Side-chain edits to a minibinder against a Caulobacter DUF2169 protein

The target is a DUF2169 domain-containing protein from an unclassified Caulobacter, possibly just one domain of it. The site combines a strand, a neighboring helix and nearby loops.

Target sequence: MTQMSYLDFPLGEASLEARAQDPGHPPAFFCSGVGQIAGSEVHKANLFLVRRSGDDPADCGELELRDRAWSGRLLFEPAAFGLLMRAFFAPAETKLSVQFFAHPDGDALKVRQLSFGVTRLT

Starting binder, 80 residues: SRIHRSGDYELEFDLELAEDNIVDIHFKVFKNGEFVGIMVIVVKIKAKNEEEVEEAFEKDREKVFYIADKLIEEGLNDNQ

In silico complex, binder last:
Amino acid sequence: MTQMSYLDFPLGEASLEARAQDPGHPPAFFCSGVGQIAGSEVHKANLFLVRRSGDDPADCGELELRDRAWSGRLLFEPAAFGLLMRAFFAPAETKLSVQFFAHPDGDALKVRQLSFGVTRLT
Amino acid sequence: SRIHRSGDYELEFDLELAEDNIVDIHFKVFKNGEFVGIMVIVVKIKAKNEEEVEEAFEKDREKVFYIADKLIEEGLNDNQ
Repeated sequence: MTQMSYLDFPLGEASLEARAQDPGHPPAFFCSGVGQIAGSEVHKANLFLVRRSGDDPADCGELELRDRAWSGRLLFEPAAFGLLMRAFFAPAETKLSVQFFAHPDGDALKVRQLSFGVTRLT
Repeated sequence: SRIHRSGDYELEFDLELAEDNIVDIHFKVFKNGEFVGIMVIVVKIKAKNEEEVEEAFEKDREKVFYIADKLIEEGLNDNQ
């Protein structure tokens, strides 16, 4: 039975990145998170949180273990990414909690069935 | 002082030459004085050293601020 993975991200510590002369490169968040991924003892992740633009609705991103932390991307549906933008600009500290299944694919993990919640911390 | 205002938001920014002809503008975002987060806008402009960055940024500042304003507007409206 595949164990569900999870991560928590403090969005107040995220950086929102955009490019001025590349309209085809949409904004993305970069944030460190902590949780449990595929039963690994490595609990830290440094991930890009990105709006999904591809045609595969099952594709929620990909993770790779590097330098004692997970790296890679989580892909959010456009509406979900809009909620992240709103949470990021809110005046209160917010936490993004994500849950997903991680399927091995070589040295990487394919992220599937991503769900999330946003909680105000105080 | 390096501050750009967008509605209720104040953006304190610094310039960083990331590599030849690429400048990162790092914004500390505040809403009514409360820190919200960091926003980085990457700009391709002609600059190879810190002195050129200041001059080049002045030529492109309105474009950079427009993008910053639009990102904030998107977060406020959430109309997808």

The site's strand runs from Ser15 to Arg19, and its helix includes Met85, Arg86 and Phe89. All structures and binding outcomes here come from computation, and none has been measured. Each variant is made from, and compared with, the current lead, initially the starting design. Residues belong to the binder unless assigned to the target.

The first variant is Y9L/V42R/L71I. Tyr9 packs against target Phe89 and hydrogen-bonds to its backbone, Val42 lies against target Arg19, and helix residue Leu71 contacts target Pro27. The variant scores below the current lead. Leu9 cannot make the hydrogen bond, Arg42 puts a positive charge beside target Arg19, and Ile71 makes only marginal contact; any of these could contribute.

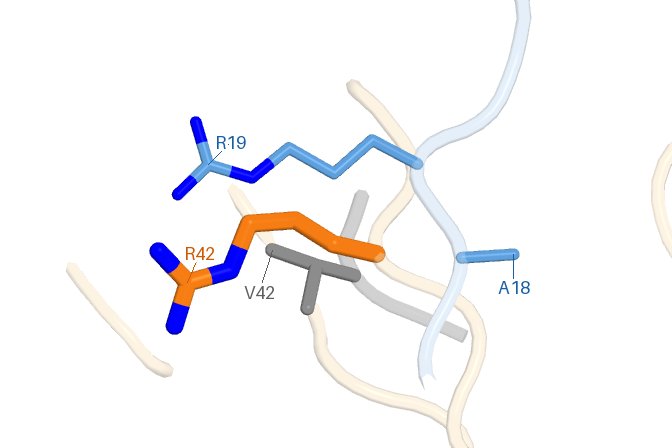
V42R near target Ala18 and Arg19, with the old side chain gray, the new one orange and target residues blue. Here and below, any dashes link polar atoms that lie close in one sampled model; some don't hold up in repeat predictions, and the text doesn't count them.

In K44Y/I67L, the edits replace Lys44, whose backbone hydrogen-bonds to target Gln21, and Ile67, which rests on target Ala20. This variant scores about level with the current lead, which stays. Both contacts persist, plausibly because one uses the backbone and the other suits either aliphatic residue.

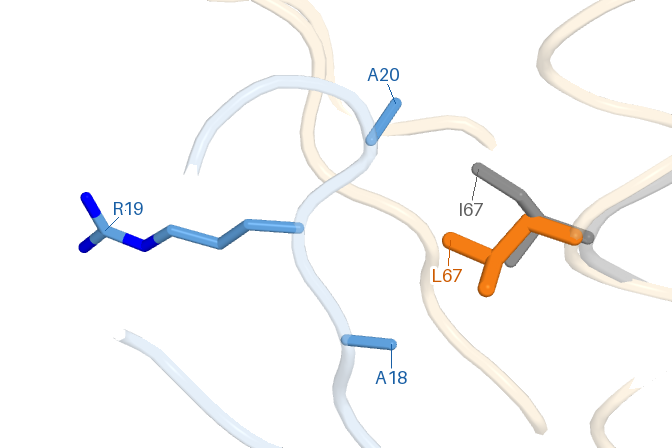
I67L beside target Ala18, Arg19 and Ala20.

I41M/D78L changes strand residue Ile41, which grazes target Ala18 and Ala20, and loop residue Asp78, which grazes target Arg86. It scores far below the current lead, with no reliable binding pose. Such faint original contacts do not explain the drop.

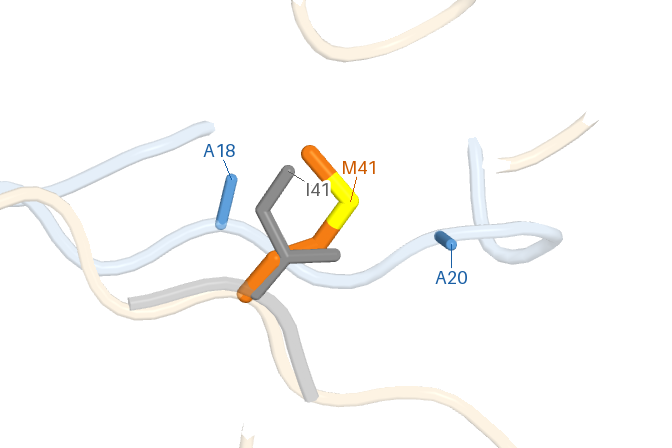
I41M with target Ala18 and Ala20.

V43P/K44Y pairs the tyrosine edit at the target Gln21 contact with replacement of Val43, which packs against target Ala20. The pair scores far below the current lead. Pro43 hardly reaches the target, and Tyr44 contacts target Arg19 but loses its backbone bond. Since K44Y was tolerated earlier, proline probably distorts the strand.

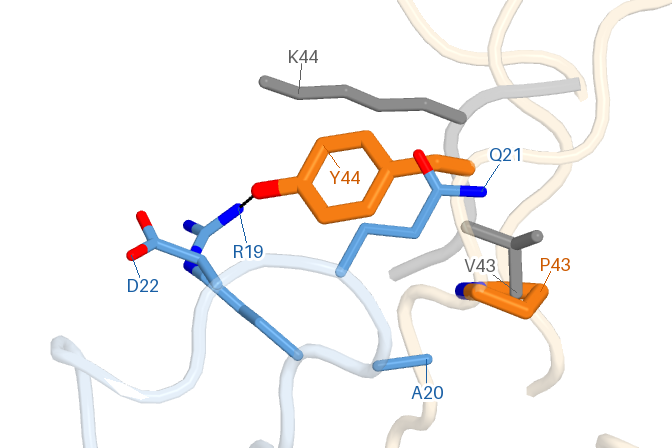
V43P and K44Y alongside target Arg19, Ala20, Gln21 and Asp22.

Y9A/I67L edits the partners of target Phe89 and Ala20, respectively. The result is far below the current lead. Leu67 contacts target Ala18 and Ala20, but Ala9 has no stable contact, and packing on target Ser15, Arg19 and Pro91 is reduced. With I67L tolerated before, losing the tyrosine ring and hydroxyl is the likelier cause.

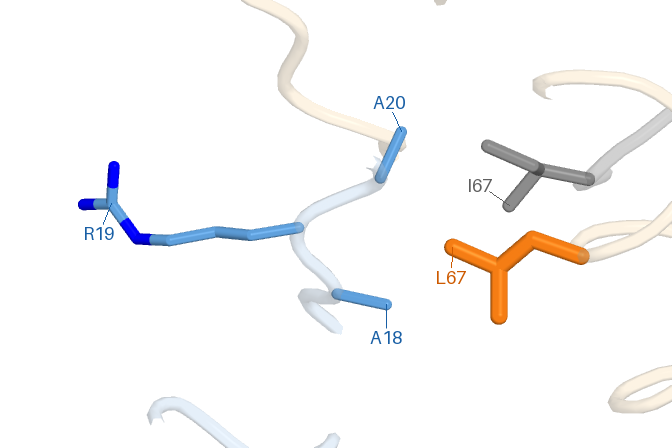
I67L near target Ala18, Arg19 and Ala20.

M39F/V42A alters the binder's fourth strand, where Met39 packs against target Leu16 and Val42 pairs its backbone with target Ala18 and Ala20. This scores far below the current lead and yields no dependable pose. A rigid ring may not fit where flexible methionine does, and alanine favors strands less than valine.

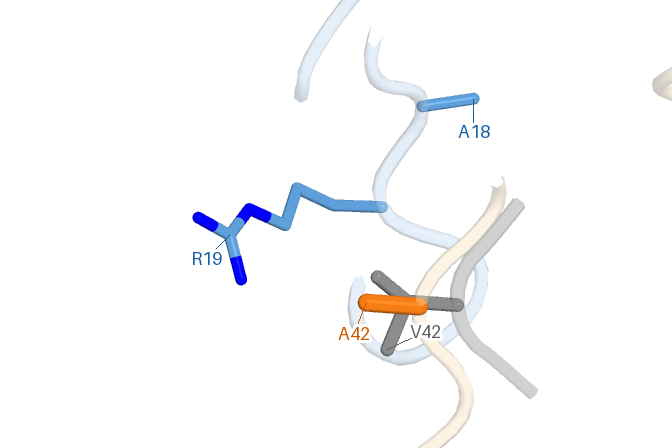
V42A next to target Ala18 and Arg19.

On the same strand, I38E/V40T replaces Ile38, which lies against target Ser15 and pairs with target Leu16, and Val40, which pairs with target Leu16 and Ala18. The variant falls far below the current lead, and its placement is uncertain. Making both residues polar may weaken the strand pairing, though their separate effects are unresolved.

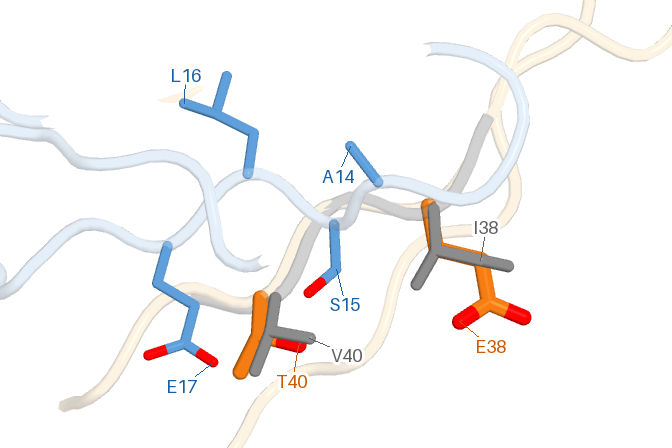
I38E and V40T with target Ala14, Ser15, Leu16 and Glu17.

V40I/K44E/D78A edits Val40 within the strand pairing, Lys44 at target Gln21, and Asp78 at the fringe of target Arg86. It scores above the current lead and replaces it. Ile40 keeps its backbone bonds and reaches target Glu17, Glu44 retains the bond to target Gln21, and Ala78 settles against target Gly82 and Arg86. Added packing and an acid near target Arg19 may both help, but no edit is isolated.

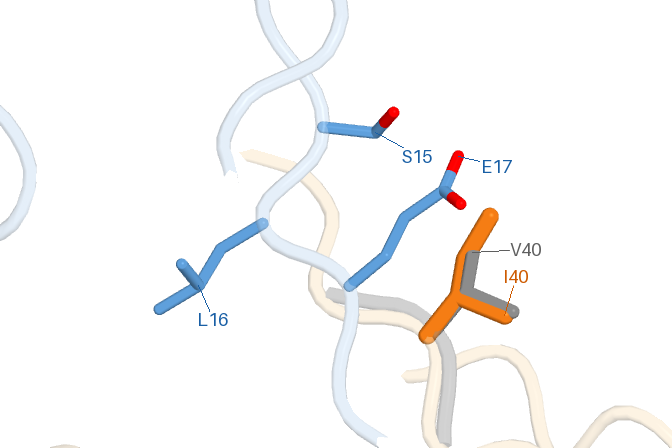
V40I against target Ser15, Leu16 and Glu17.

I38E/G75V/N79Y changes Ile38, beside target Ser15, helix residue Gly75, just within reach of target Met85, Arg86 and Phe89, and Asn79, which brushes target Arg86. The variant scores far below the current lead, without a credible pose. Valine may crowd the space that glycine leaves between the helices, though I38E could also contribute.

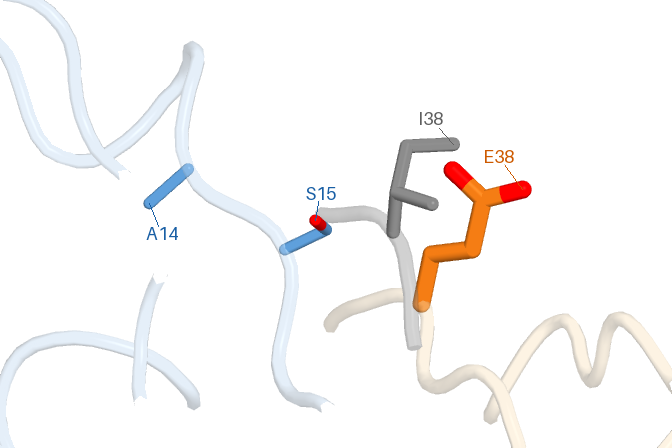
I38E beside target Ala14 and Ser15.

I67N/G75I/N79Y edits the same two residues facing the target helix, plus Ile67 on target Ala20. It lands far below the current lead, and no pose is well supported. Crowding at position 75 is again plausible, as is a poor match between polar asparagine and the target's methyl group.

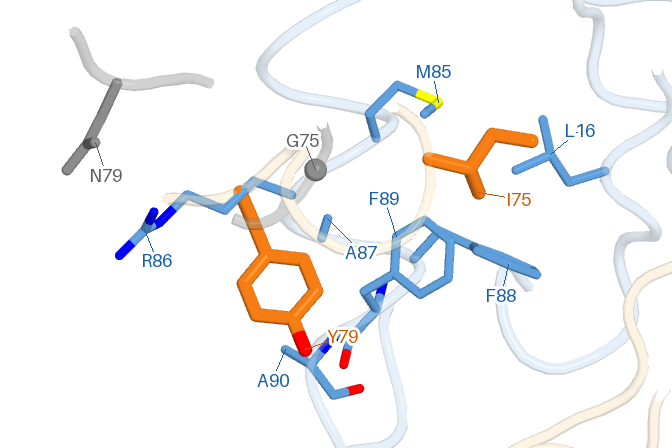
G75I and N79Y, overlaid on the earlier design's pose, with target Leu16 and Met85 through Ala90.

L71A/E74A shortens two helix residues. In the current lead, Leu71 contacts target Leu16 and Pro27, while Glu74 packs against target Met85 and forms a salt bridge with target Arg51. The variant scores far below that lead and has no trustworthy pose. Alanine can supply neither the reach nor the charge, which probably leaves the helix poorly anchored.

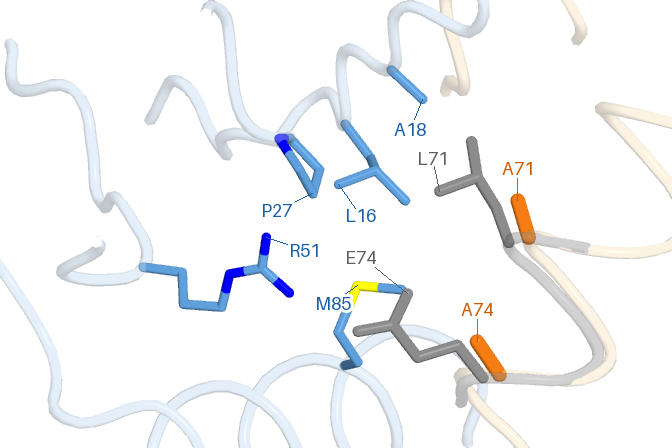
L71A and E74A among target Leu16, Ala18, Pro27, Arg51 and Met85.

K63Y/E74P replaces Lys63, which skims target Ala20 and Gln21, and Glu74, the partner of target Arg51 and Met85. Its score is far below the current lead's. Tyr63 packs against target Ala20 and hydrogen-bonds to its backbone, but Pro74 holds no contact, and Ala78 leaves target Gly82. Proline likely disrupts the helix, outweighing any gain from tyrosine.

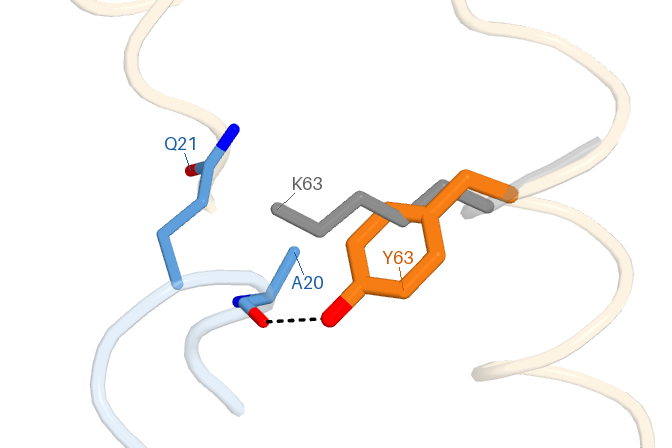
K63Y near target Ala20 and Gln21.

M39N/V42N puts asparagine in place of the residues packing against target Leu16 and Arg19. The variant scores far below the current lead, with no settled pose. Asparagine is polar and a poor strand former, so both packing and backbone pairing may suffer.

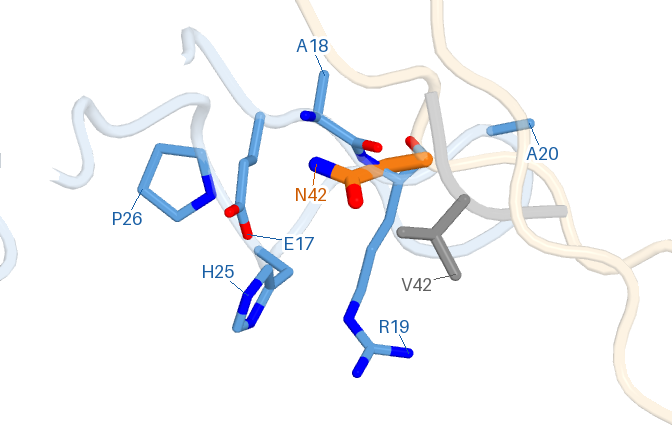
V42N, overlaid on the earlier design's pose, with target Glu17 through Ala20, His25 and Pro26.

L71F/I72W enlarges Leu71, against target Leu16 and Pro27, and Ile72, against target Phe89. This also scores far below the current lead and cannot be placed reliably. The aromatic rings are probably too bulky for spaces that aliphatic side chains already fill.

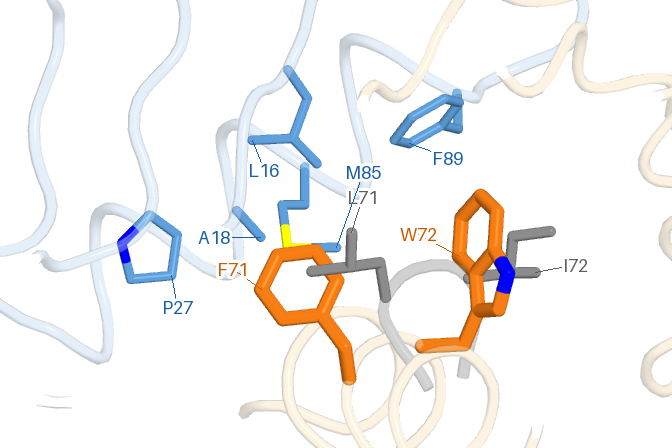
L71F and I72W with target Leu16, Ala18, Pro27, Met85 and Phe89.

V42I/I67V lengthens the strand residue beside target Arg19 and shortens the helix residue on target Ala20. Scoring above the current lead, it is carried forward. Ile42 keeps the backbone pairing, though not the packing on target Arg19, and Val67 still contacts target Ala20. Ile41 and Val43 gain contacts with target Ala20 and Gln21, respectively, suggesting that the strand sits more closely.

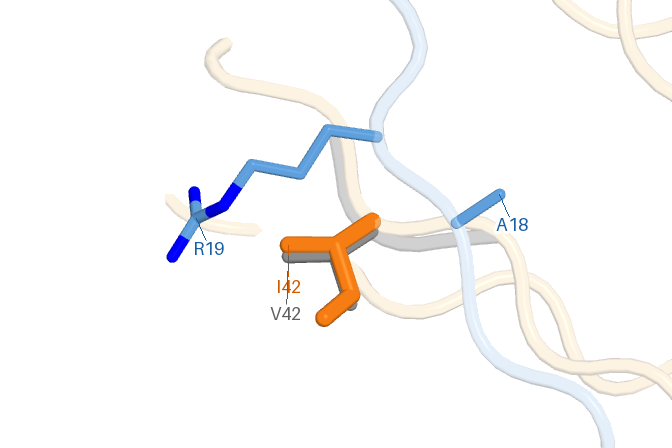
V42I beside target Ala18 and Arg19.

I41P/E44W/D60A changes Ile41, now on target Ala20, Glu44, bonded to target Gln21, and helix residue Asp60, which only brushes that glutamine. The combination scores far below the current lead and gives no convincing pose. Proline within the paired strand is a likely cause, since it restricts the backbone and lacks an amide hydrogen, but the other edits may contribute.

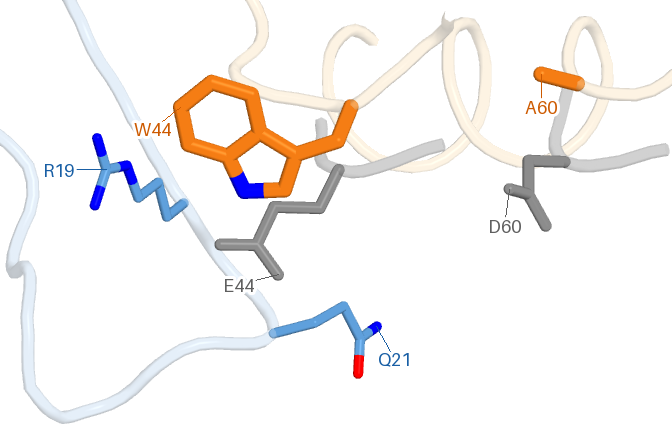
E44W and D60A near target Arg19 and Gln21.

I45S/D60N edits loop residue Ile45 and helix residue Asp60, both in faint contact with target Gln21. The variant scores above the current lead and succeeds it. Asn60 hydrogen-bonds to target Gln21, and Glu44 forms a salt bridge with target Arg19, while Ser45 has no lasting contact and Val43 loses its packing. The new polar bonds probably outweigh that loss, although neither edit is tested alone.

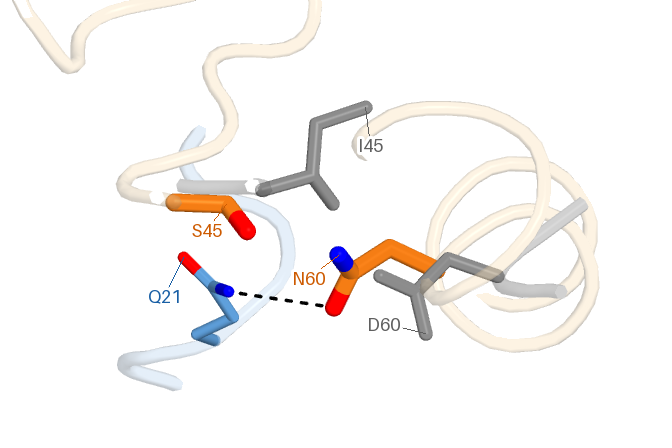
D60N and I45S around target Gln21.

E34D/V36P/I40T replaces Glu34, on target Pro91, Val36, on target Phe89 and Pro91, and Ile40 in the strand pairing. It scores below the current lead. Thr40 keeps the backbone bonds and adds a hydrogen bond to target Ser15, but Asp34 scarcely reaches target Pro91 and Pro36 loses both packing partners. Reduced cover of this hydrophobic patch may account for the decline.

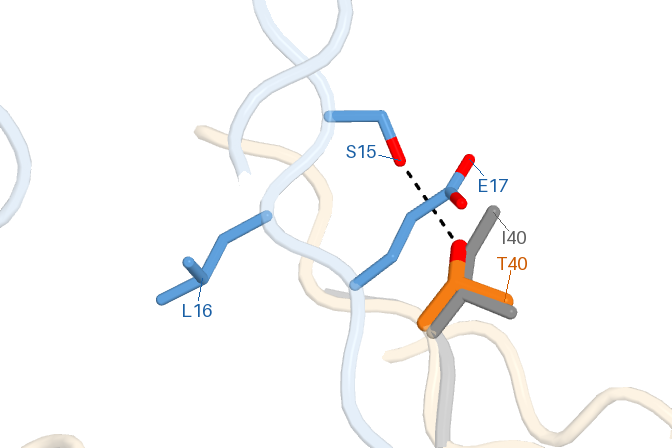
I40T with target Ser15, Leu16 and Glu17.

I38D/N79Y edits Ile38, beside target Ser15 and Leu16, and Asn79, at the edge of target Arg86. The variant scores about the same as the current lead, which is retained. Asp38 preserves the packing and backbone pairing, and Tyr79 just grazes target Leu83. This tolerance suggests that the earlier drops with I38E or N79Y owe more to the accompanying edits, although glutamate may behave differently from aspartate.

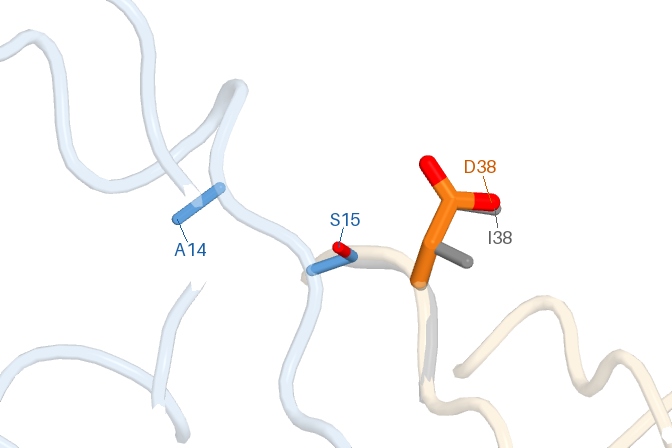
I38D next to target Ala14 and Ser15.

The best design overall carries V40I/V42I/K44E/I45S/D60N/I67V/D78A. It scores far above the starting design, and its interface is predicted with confidence.

Final binder: SRIHRSGDYELEFDLELAEDNIVDIHFKVFKNGEFVGIMIIIVESKAKNEEEVEEAFEKNREKVFYVADKLIEEGLNANQ

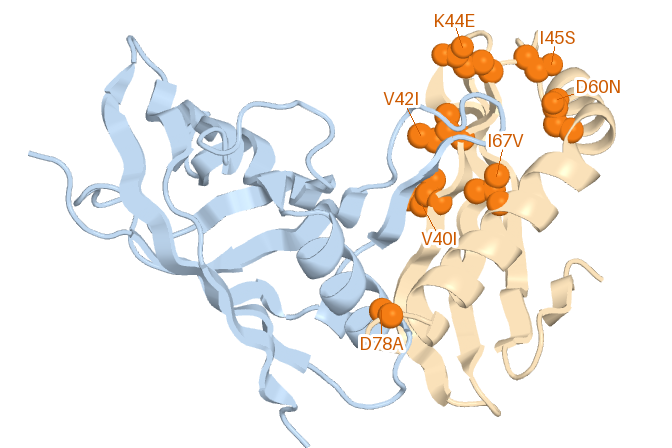
The final complex, with the target pale blue, the binder pale orange and side chains that differ from the start as orange spheres.

For this target, the predictions favor a binder strand whose backbone at positions 38, 40 and 42 pairs with target Leu16, Ala18 and Ala20. Isoleucine suits 40 and 42, while 38 also accepts aspartate. Met39 and Ile41 add hydrophobic packing on target Leu16 and Ala20. At the strand's end, Glu44 complements target Arg19, and Asn60 offers an amide to target Gln21.

The modelled interface also relies on covering target Phe89 and Pro91, using Tyr9 with its hydrogen bond, Val29, Val36 and Ile72, and the long side chains of Lys31 and Glu34. The helix favors medium-sized Leu71 against target Leu16, Pro27 and Met85, and small residues at 75 and 78. Glu74 packs against target Met85, although its salt bridge is absent from the final model.

The predictions argue against proline in the contacting strand or helix, a positive charge facing target Arg19, asparagine at 39 and 42, aromatics at 39, 71 and 72, branched residues at 75, and trimming Tyr9, Leu71 or Glu74 to alanine. Because every variant combines edits, these preferences for individual positions remain inferences.